Client: The target is 5-formyltetrahydrofolate cyclo-ligase from Saccharibacillus.

Target sequence: MERVRAELPESLRLEASSVVCEYAADRLDALRERKGAPLVVLGYLPYRGELDIRPLLETCRGCGDTVLAPRIERGTRRMRLLELKSAADEASGSWGIPEPKEHLPEWPEDRLGSIDVMFVPGLAFDFKGGRVGYGGGFYDRLMERFEACGASPGIWALSFAEQTVEEVPMEPHDFRIELLIVPSGMNSTQDLV

Starting minibinder: SSFEEDLKAYEEFNKRVFKIADEVGLMFSPTGEPLPVEGTDSKEAKELFKQYKEHLKKLKEYQ

In silico complex, binder last:
Amino acid sequence: MERVRAELPESLRLEASSVVCEYAADRLDALRERKGAPLVVLGYLPYRGELDIRPLLETCRGCGDTVLAPRIERGTRRMRLLELKSAADEASGSWGIPEPKEHLPEWPEDRLGSIDVMFVPGLAFDFKGGRVGYGGGFYDRLMERFEACGASPGIWALSFAEQTVEEVPMEPHDFRIELLIVPSGMNSTQDLV
Amino acid sequence: SSFEEDLKAYEEFNKRVFKIADEVGLMFSPTGEPLPVEGTDSKEAKELFKQYKEHLKKLKEYQ
């Protein structure tokens, strides 16, 4: 079984992911109602022990939302944001890792402002919007791209209870998670919507 | 050591890894996590991935 955070039994990991996805779906329902239109949601395809966001992505597609997920461009380490119209748009890459198929439509840079919510994965989170990533700066650079075109998606995260820590050391320019959703409920660094 | 100290060590190590990642053929998951290097010929990439896993173990002990 997993030897670190992923030491959770698979059934508990999937159960917690399902609960967190249900809470996130409820929050997206409220946002969709306020917008009066389908959402554009940037998710991710989970790797190994990451929280399984795929039930949420399926729910979003069922509501008519546009679902995007990143694929890393080799050499530049740029995140290409590709539209996933179904689970069939995943590939079994050479390493067996689910990822958006290379040929999928890429969301154009001048449409980044249309993204309503981004779900950001991470190694650890705190309850003040702190996040530890995987060290490559991929989401930090994506945030820079958002800023360059005036985009301001909601910055949300889905987390197992075990991924939370008391405090993440943060620098002044680090972006912060605005809504952290865990199996016990939601913790917002913002007031209710 | 403390979580802050181990996190700092992880971050400093990662700066070096990601600075040379293209040169050593390191690949990444769709979310940016370094991948196992089973499909690479680079001994340097394999060593860096091994050290990456060691840093991750230390951080995950706090979770």

Consultant: All structures and binding effects here are computed predictions rather than measurements.

Client: If we changed the binder's Met27 to Trp, Phe28 to Val and Lys60 to Met, should we expect an improvement?

Consultant: No, expect a decline. Originally, Met27 rests on target Trp95, Phe28 on target Arg77 and Phe138, and Lys60 on target Val4 and Leu123. The variant cannot be placed reliably, and no single change can be blamed. The start remains our reference, the design to beat.

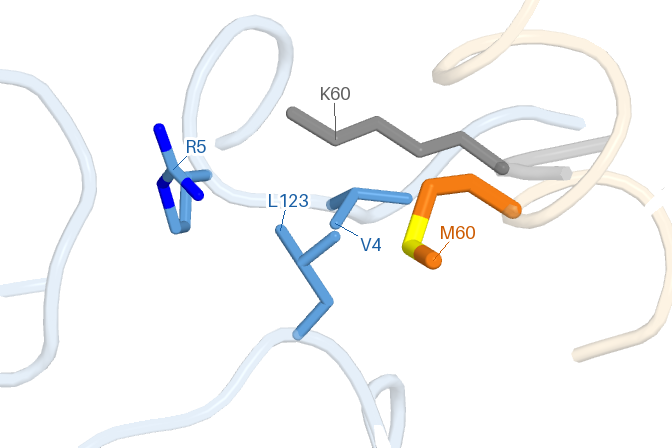
Lys60 to Met, with the old side chain gray, the new one orange, and target Val4, Arg5 and Leu123 blue. Each close-up shows one of several predicted models, with close polar atoms joined by dashes; the description keeps to bonds found in a majority of the models.

Client: If we changed Asp22 to Gln, would binding suffer?

Consultant: Yes, it is predicted to suffer. Asp22, in the binder's first helix, lies against target Gly75, whereas the glutamine variant has no dependable binding position. With target Arg77 nearby, losing the negative charge may be the cost.

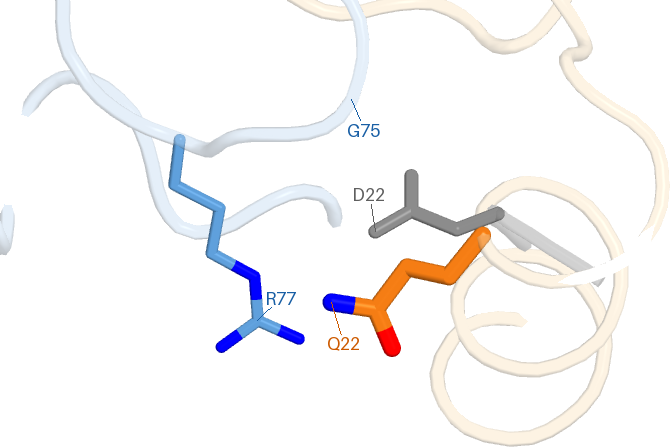
Asp22 to Gln, with target Gly75 and Arg77.

Client: Good or bad for binding: Phe18 to Leu, Phe28 to Tyr and Glu33 to Thr?

Consultant: Very bad, by prediction. In the reference, both phenylalanines touch target Arg77 and Phe138, and Glu33 lies against target Tyr47 and Tyr134. Reshaping so much of that surface may spoil the fit, but the modelled complex is too uncertain to show how.

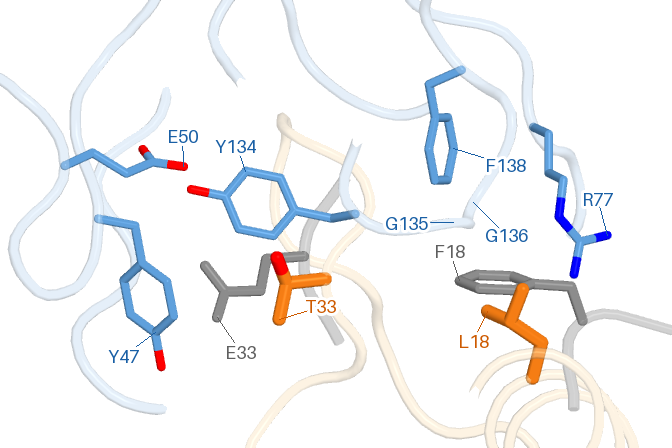
Phe18 to Leu and Glu33 to Thr, with target Tyr47, Arg77, Tyr134 and Phe138.

Client: What is the expected affinity change for Glu11 to Arg?

Consultant: An increase is expected. Glu11, in the first helix, has no lasting target contact, while arginine hydrogen-bonds to the backbone of target Pro169. Its long side chain can donate a bond that glutamate cannot, which probably outweighs binder Phe18 and Lys60 losing touch with target Phe138 and Val4. This becomes the reference.

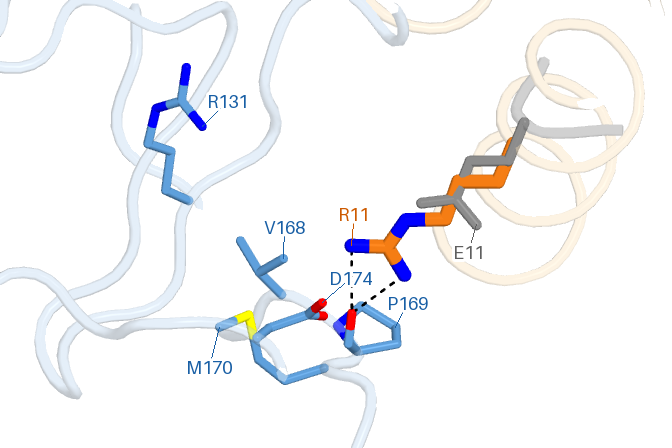
Glu11 to Arg, with target Arg131, Pro169 and Asp174.

Client: Could you help me understand how Phe28 to Ile affects recognition of the target?

Consultant: Predicted recognition suffers. From the binder's first strand, Phe28 reaches both Arg77 and Phe138 of the target; isoleucine reaches only Phe138. A broad, flat ring probably spans the pair better. Other contacts shift too, and a new backbone bond from binder Gly32 to target Gly136 is not enough to compensate. Phe28 stays.

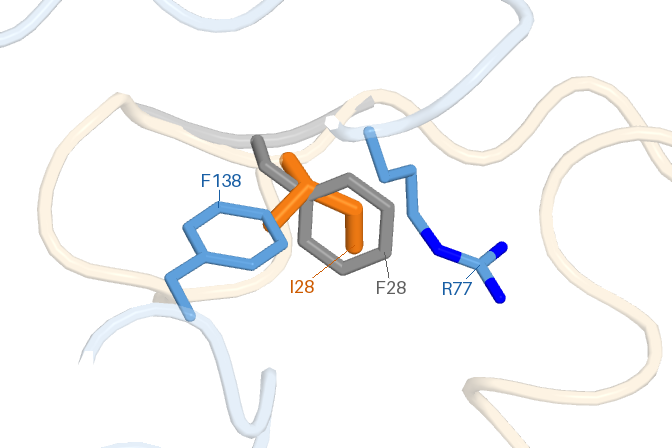
Phe28 to Ile, with target Arg77 and Phe138.

Client: If we introduced Asp41 to Arg, should we expect the binder to improve?

Consultant: No, expect no meaningful change. This loop position goes from having no regular partner to leaning on target Trp95. Arginine often lies well against aromatic rings, but here that seems to add little, so Asp41 stays.

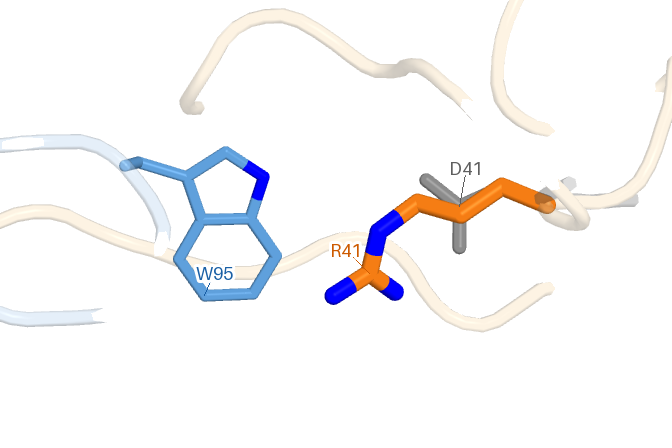
Asp41 to Arg, with target Trp95.

Client: If we changed Asn14 to Thr, would binding suffer?

Consultant: No, it is predicted to hold steady. Asn14, in the first helix, sits against target Gly135, while the shorter threonine only grazes that residue and Tyr134. Binder Phe18 regains target Phe138, but Tyr10 loses a hydrogen bond to target Gly133 and Phe28 leaves target Arg77. These shifts may cancel, and the reference is unchanged.

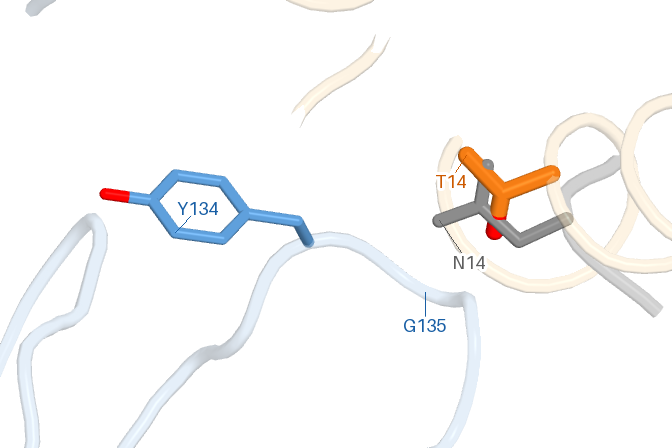
Asn14 to Thr, with target Tyr134 and Gly135.

Client: Good or bad for binding: Ser29 to Thr?

Consultant: Good, with a large predicted gain. This first-strand position moves its contact from target Tyr47 to Ile97. Threonine keeps the hydroxyl and adds a methyl group suited to a hydrophobic neighbour, and its branched shape favors strands; either could help. Nearby, binder Phe28 gains target Gly136, and Met27 moves from target Trp95 to Ser94. Thr29 joins Arg11 in the reference.

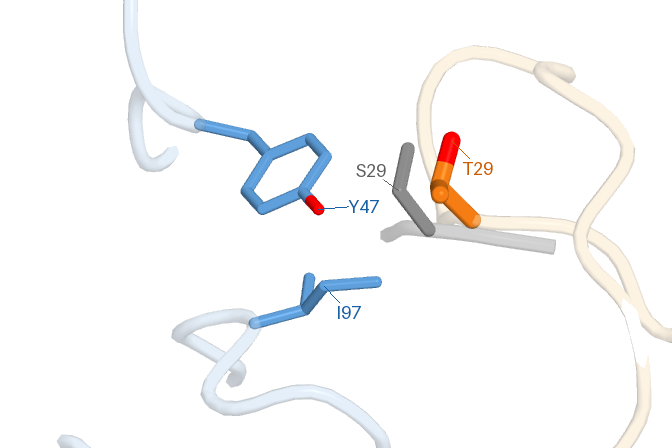
Ser29 to Thr, with target Tyr47 and Ile97.

Client: What is the expected affinity change for Glu4 to Lys, Phe18 to Val and Leu56 to Val?

Consultant: None to speak of is predicted. Positions 4 and 56 still touch target Pro169 and Leu123, respectively. Val18 gives up the ring's packing against target Arg77 and Arg141, but keeps the Gly136 contact and the backbone hydrogen bond to Arg77, which needs no large side chain. The set is not carried forward.

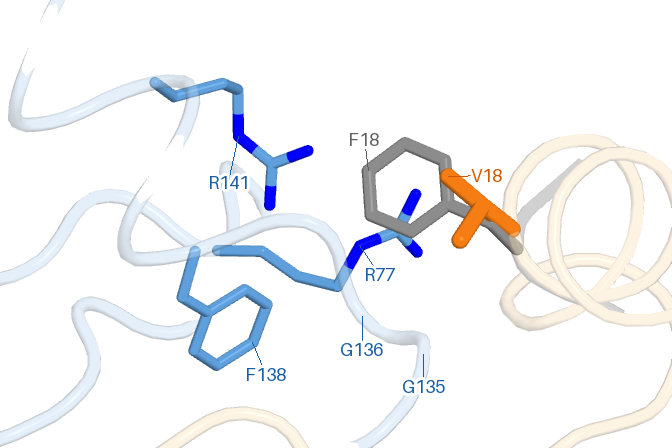
Phe18 to Val, with target Arg77, Gly136 and Arg141.

Client: I wonder how Asn14 to Thr affects recognition now that Thr29 is present.

Consultant: Predicted recognition suffers badly. Both side chains touch target Gly135, so the local contact doesn't explain it. Elsewhere, binder Tyr10 shifts from target Val132 to Leu123, Phe18 loses target Arg141, and Phe28 loses target Gly136. A change that is neutral in one background can apparently be costly in another. The reference stands.

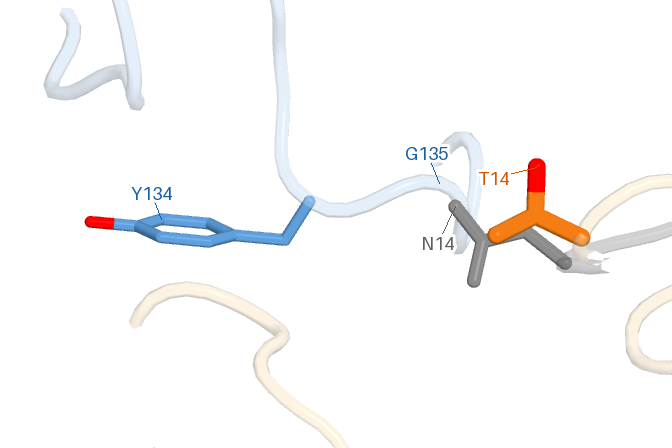
Asn14 to Thr, with target Tyr134 and Gly135.

Client: If we combined Tyr10 to Phe, Asn14 to Thr and Phe18 to Val, should we expect an improvement?

Consultant: Yes, improvement is expected. Without its hydroxyl, position 10 gives up hydrogen bonds to the backbone of target Gly133 and Tyr134, and its ring trades Val132 for Leu123. Thr14 still meets target Gly135, and Val18 keeps its backbone bond to target Arg77. All three share a face of the first helix and may settle better together, though no round isolates the source of the gain. All three enter the reference.

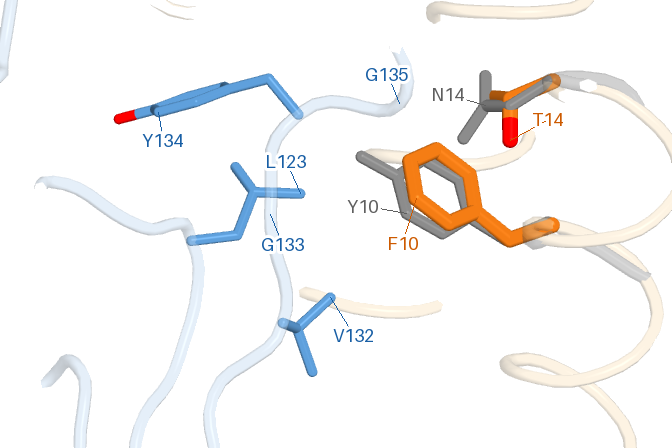
Tyr10 to Phe and Asn14 to Thr, with target Leu123 and Val132 through Gly135.

Client: If we changed Leu35 to Trp, would binding suffer?

Consultant: Yes, predicted binding weakens. Leu35, on the second strand, touches target Trp95, and tryptophan adds target Tyr47 and Ile97. However, binder Lys53 ends up near target Arg48, pairing two positive charges. That repulsion, or strain from the bulkier ring, may outweigh the extra contact. Leu35 stays.

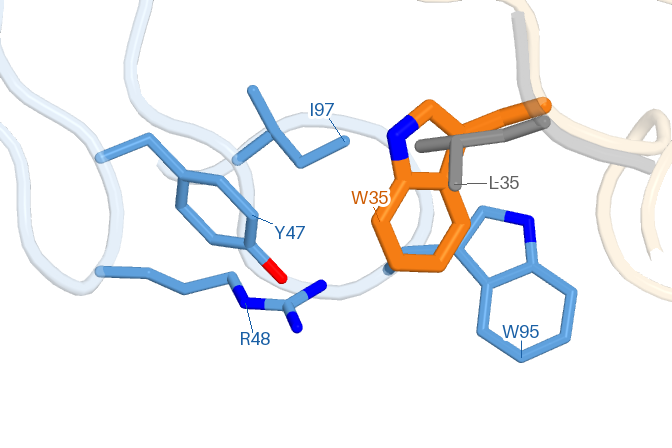
Leu35 to Trp, with target Tyr47, Arg48, Trp95 and Ile97.

Client: Good or bad for binding: Glu38 to Met?

Consultant: Bad, with a steep predicted drop. Glu38, in a binder loop, lies against target Trp95 and hydrogen-bonds to its backbone. Methionine is a poor substitute in such a bond, which may be why no convincing complex emerges. Glu38 stays.

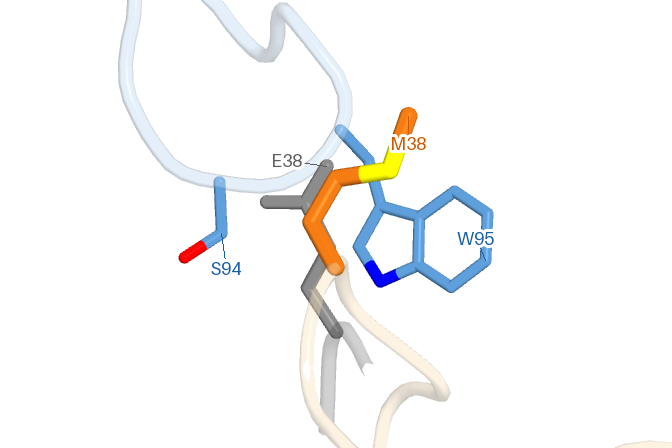
Glu38 to Met, overlaid on the earlier design's pose, with target Ser94 and Trp95.

Client: What is the expected affinity change for Phe10 to Leu?

Consultant: A large predicted decrease. Phe10 rests on target Leu123, while leucine finds no stable partner, suggesting that this site needs the ring's reach as well as its hydrophobicity. Binder Phe28 and Gly32 also lose target Gly136. A new salt bridge from Arg11 to target Asp174 doesn't make up for it, so Phe10 stays.

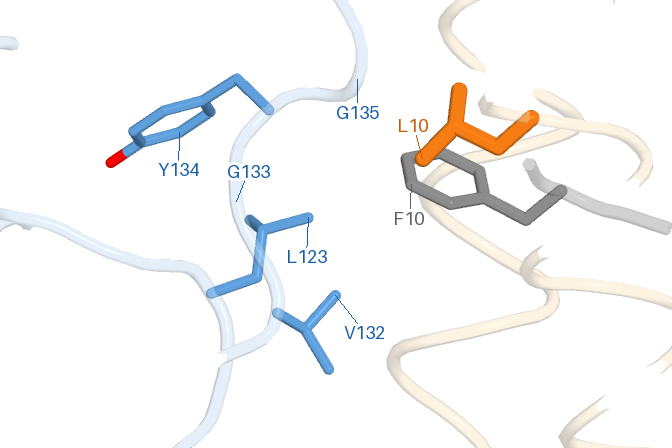
Phe10 to Leu, with target Leu123, Val132 and Tyr134.

Client: Could you help me understand what Met27 to Ile does to recognition?

Consultant: Predicted recognition looks essentially the same. Met27 sits against target Ser94, and isoleucine only brushes Ser94 and Trp95. Binder Tyr52 and Lys57 pick up target Tyr134 and Val4, perhaps offsetting a small loss. We keep Met27.

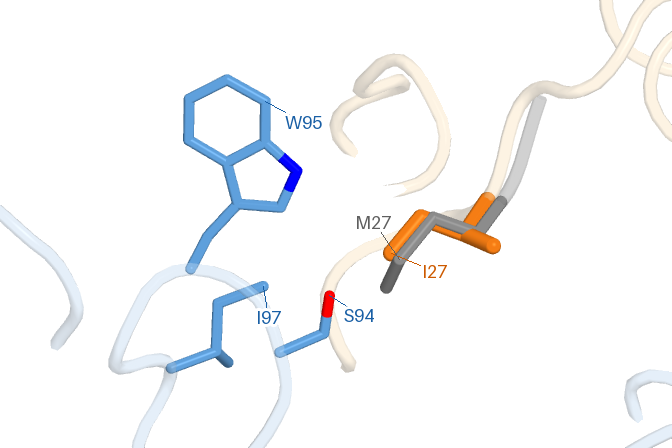
Met27 to Ile, with target Ser94, Trp95 and Ile97.

Client: If we introduced Val37 to Ile, should we expect the binder to improve?

Consultant: No, expect much the same binding. Either side chain in this loop only skims target Trp95, so the extra carbon seems to have little to engage. Val37 stays.

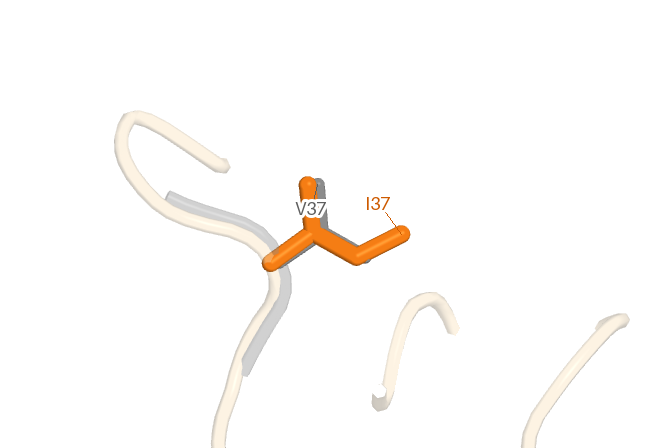
Val37 to Ile, with no target residue near enough to be drawn.

Client: If we changed Phe3 to Leu, Phe10 to Asp and Tyr62 to Ile, would binding suffer?

Consultant: Yes, severely, according to the prediction. In the reference, Phe3 covers target Val165 and Pro169, Phe10 meets target Leu123, and Tyr62 hardly reaches target Val165. The variant has no trustworthy placement. A short, charged aspartate facing a hydrophobic patch is a plausible cause, given how leucine fares at position 10, but the other changes may contribute. None is kept.

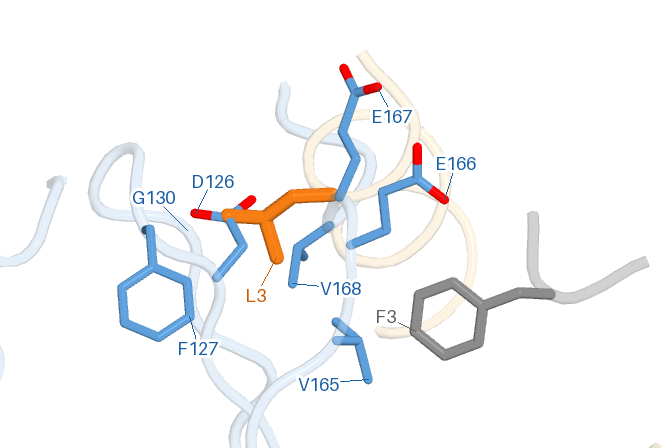
Phe3 to Leu, overlaid on the earlier design's pose, with target Phe127 and Val165 through Val168.

Client: Which design comes out best overall?

Consultant: The one from round eleven, carrying Tyr10 to Phe, Glu11 to Arg, Asn14 to Thr, Phe18 to Val and Ser29 to Thr. It is predicted to bind far better than the start, and its interface is modelled with confidence.

Final sequence: SSFEEDLKAFREFTKRVVKIADEVGLMFTPTGEPLPVEGTDSKEAKELFKQYKEHLKKLKEYQ

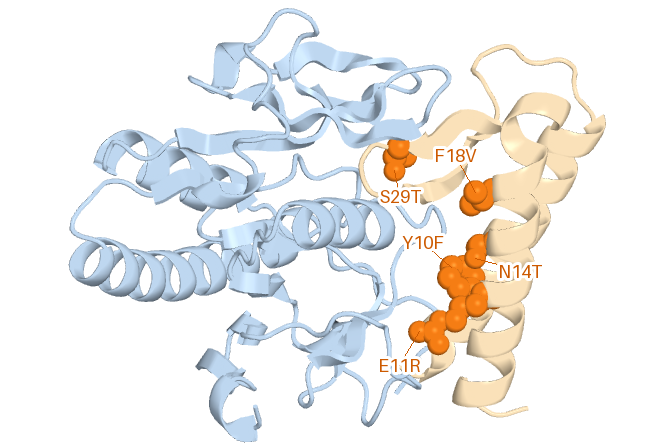
The whole final complex, with the target pale blue, the binder pale orange and side chains that differ from the start as orange spheres.

Client: So what does this target want from a binder?

Consultant: Along the first helix, the predictions favor hydrophobic Phe3, Leu7 and Phe10 over the target's Val165, Pro169, Val132 and Leu123, with the clearest case for an aromatic ring at 10. They also favor a long hydrogen-bond donor at 11 and an acid at 22, which forms a salt bridge with target Arg77 in the final model. The small Thr14 and Val18 do well together with Phe10.

In the strands and adjoining loops, they favor phenylalanine at 28 against target Arg77 and Phe138, threonine at 29 against target Tyr47 and Ile97, and leucine at 35 and glutamate at 38 beside target Trp95. Binder Thr31 and Gly32 hydrogen-bond to target Glu50 and Gly136, and the second helix pairs Lys60 with target Glu7, though no round tests these alone.

The predictions argue against giving up the rings at 10 and 28, removing the acids at 22 and 38, or putting tryptophan at 35. Extra contact does not by itself mean better predicted binding, and position 14 shows why a change needs reassessing whenever the rest of the binder changes.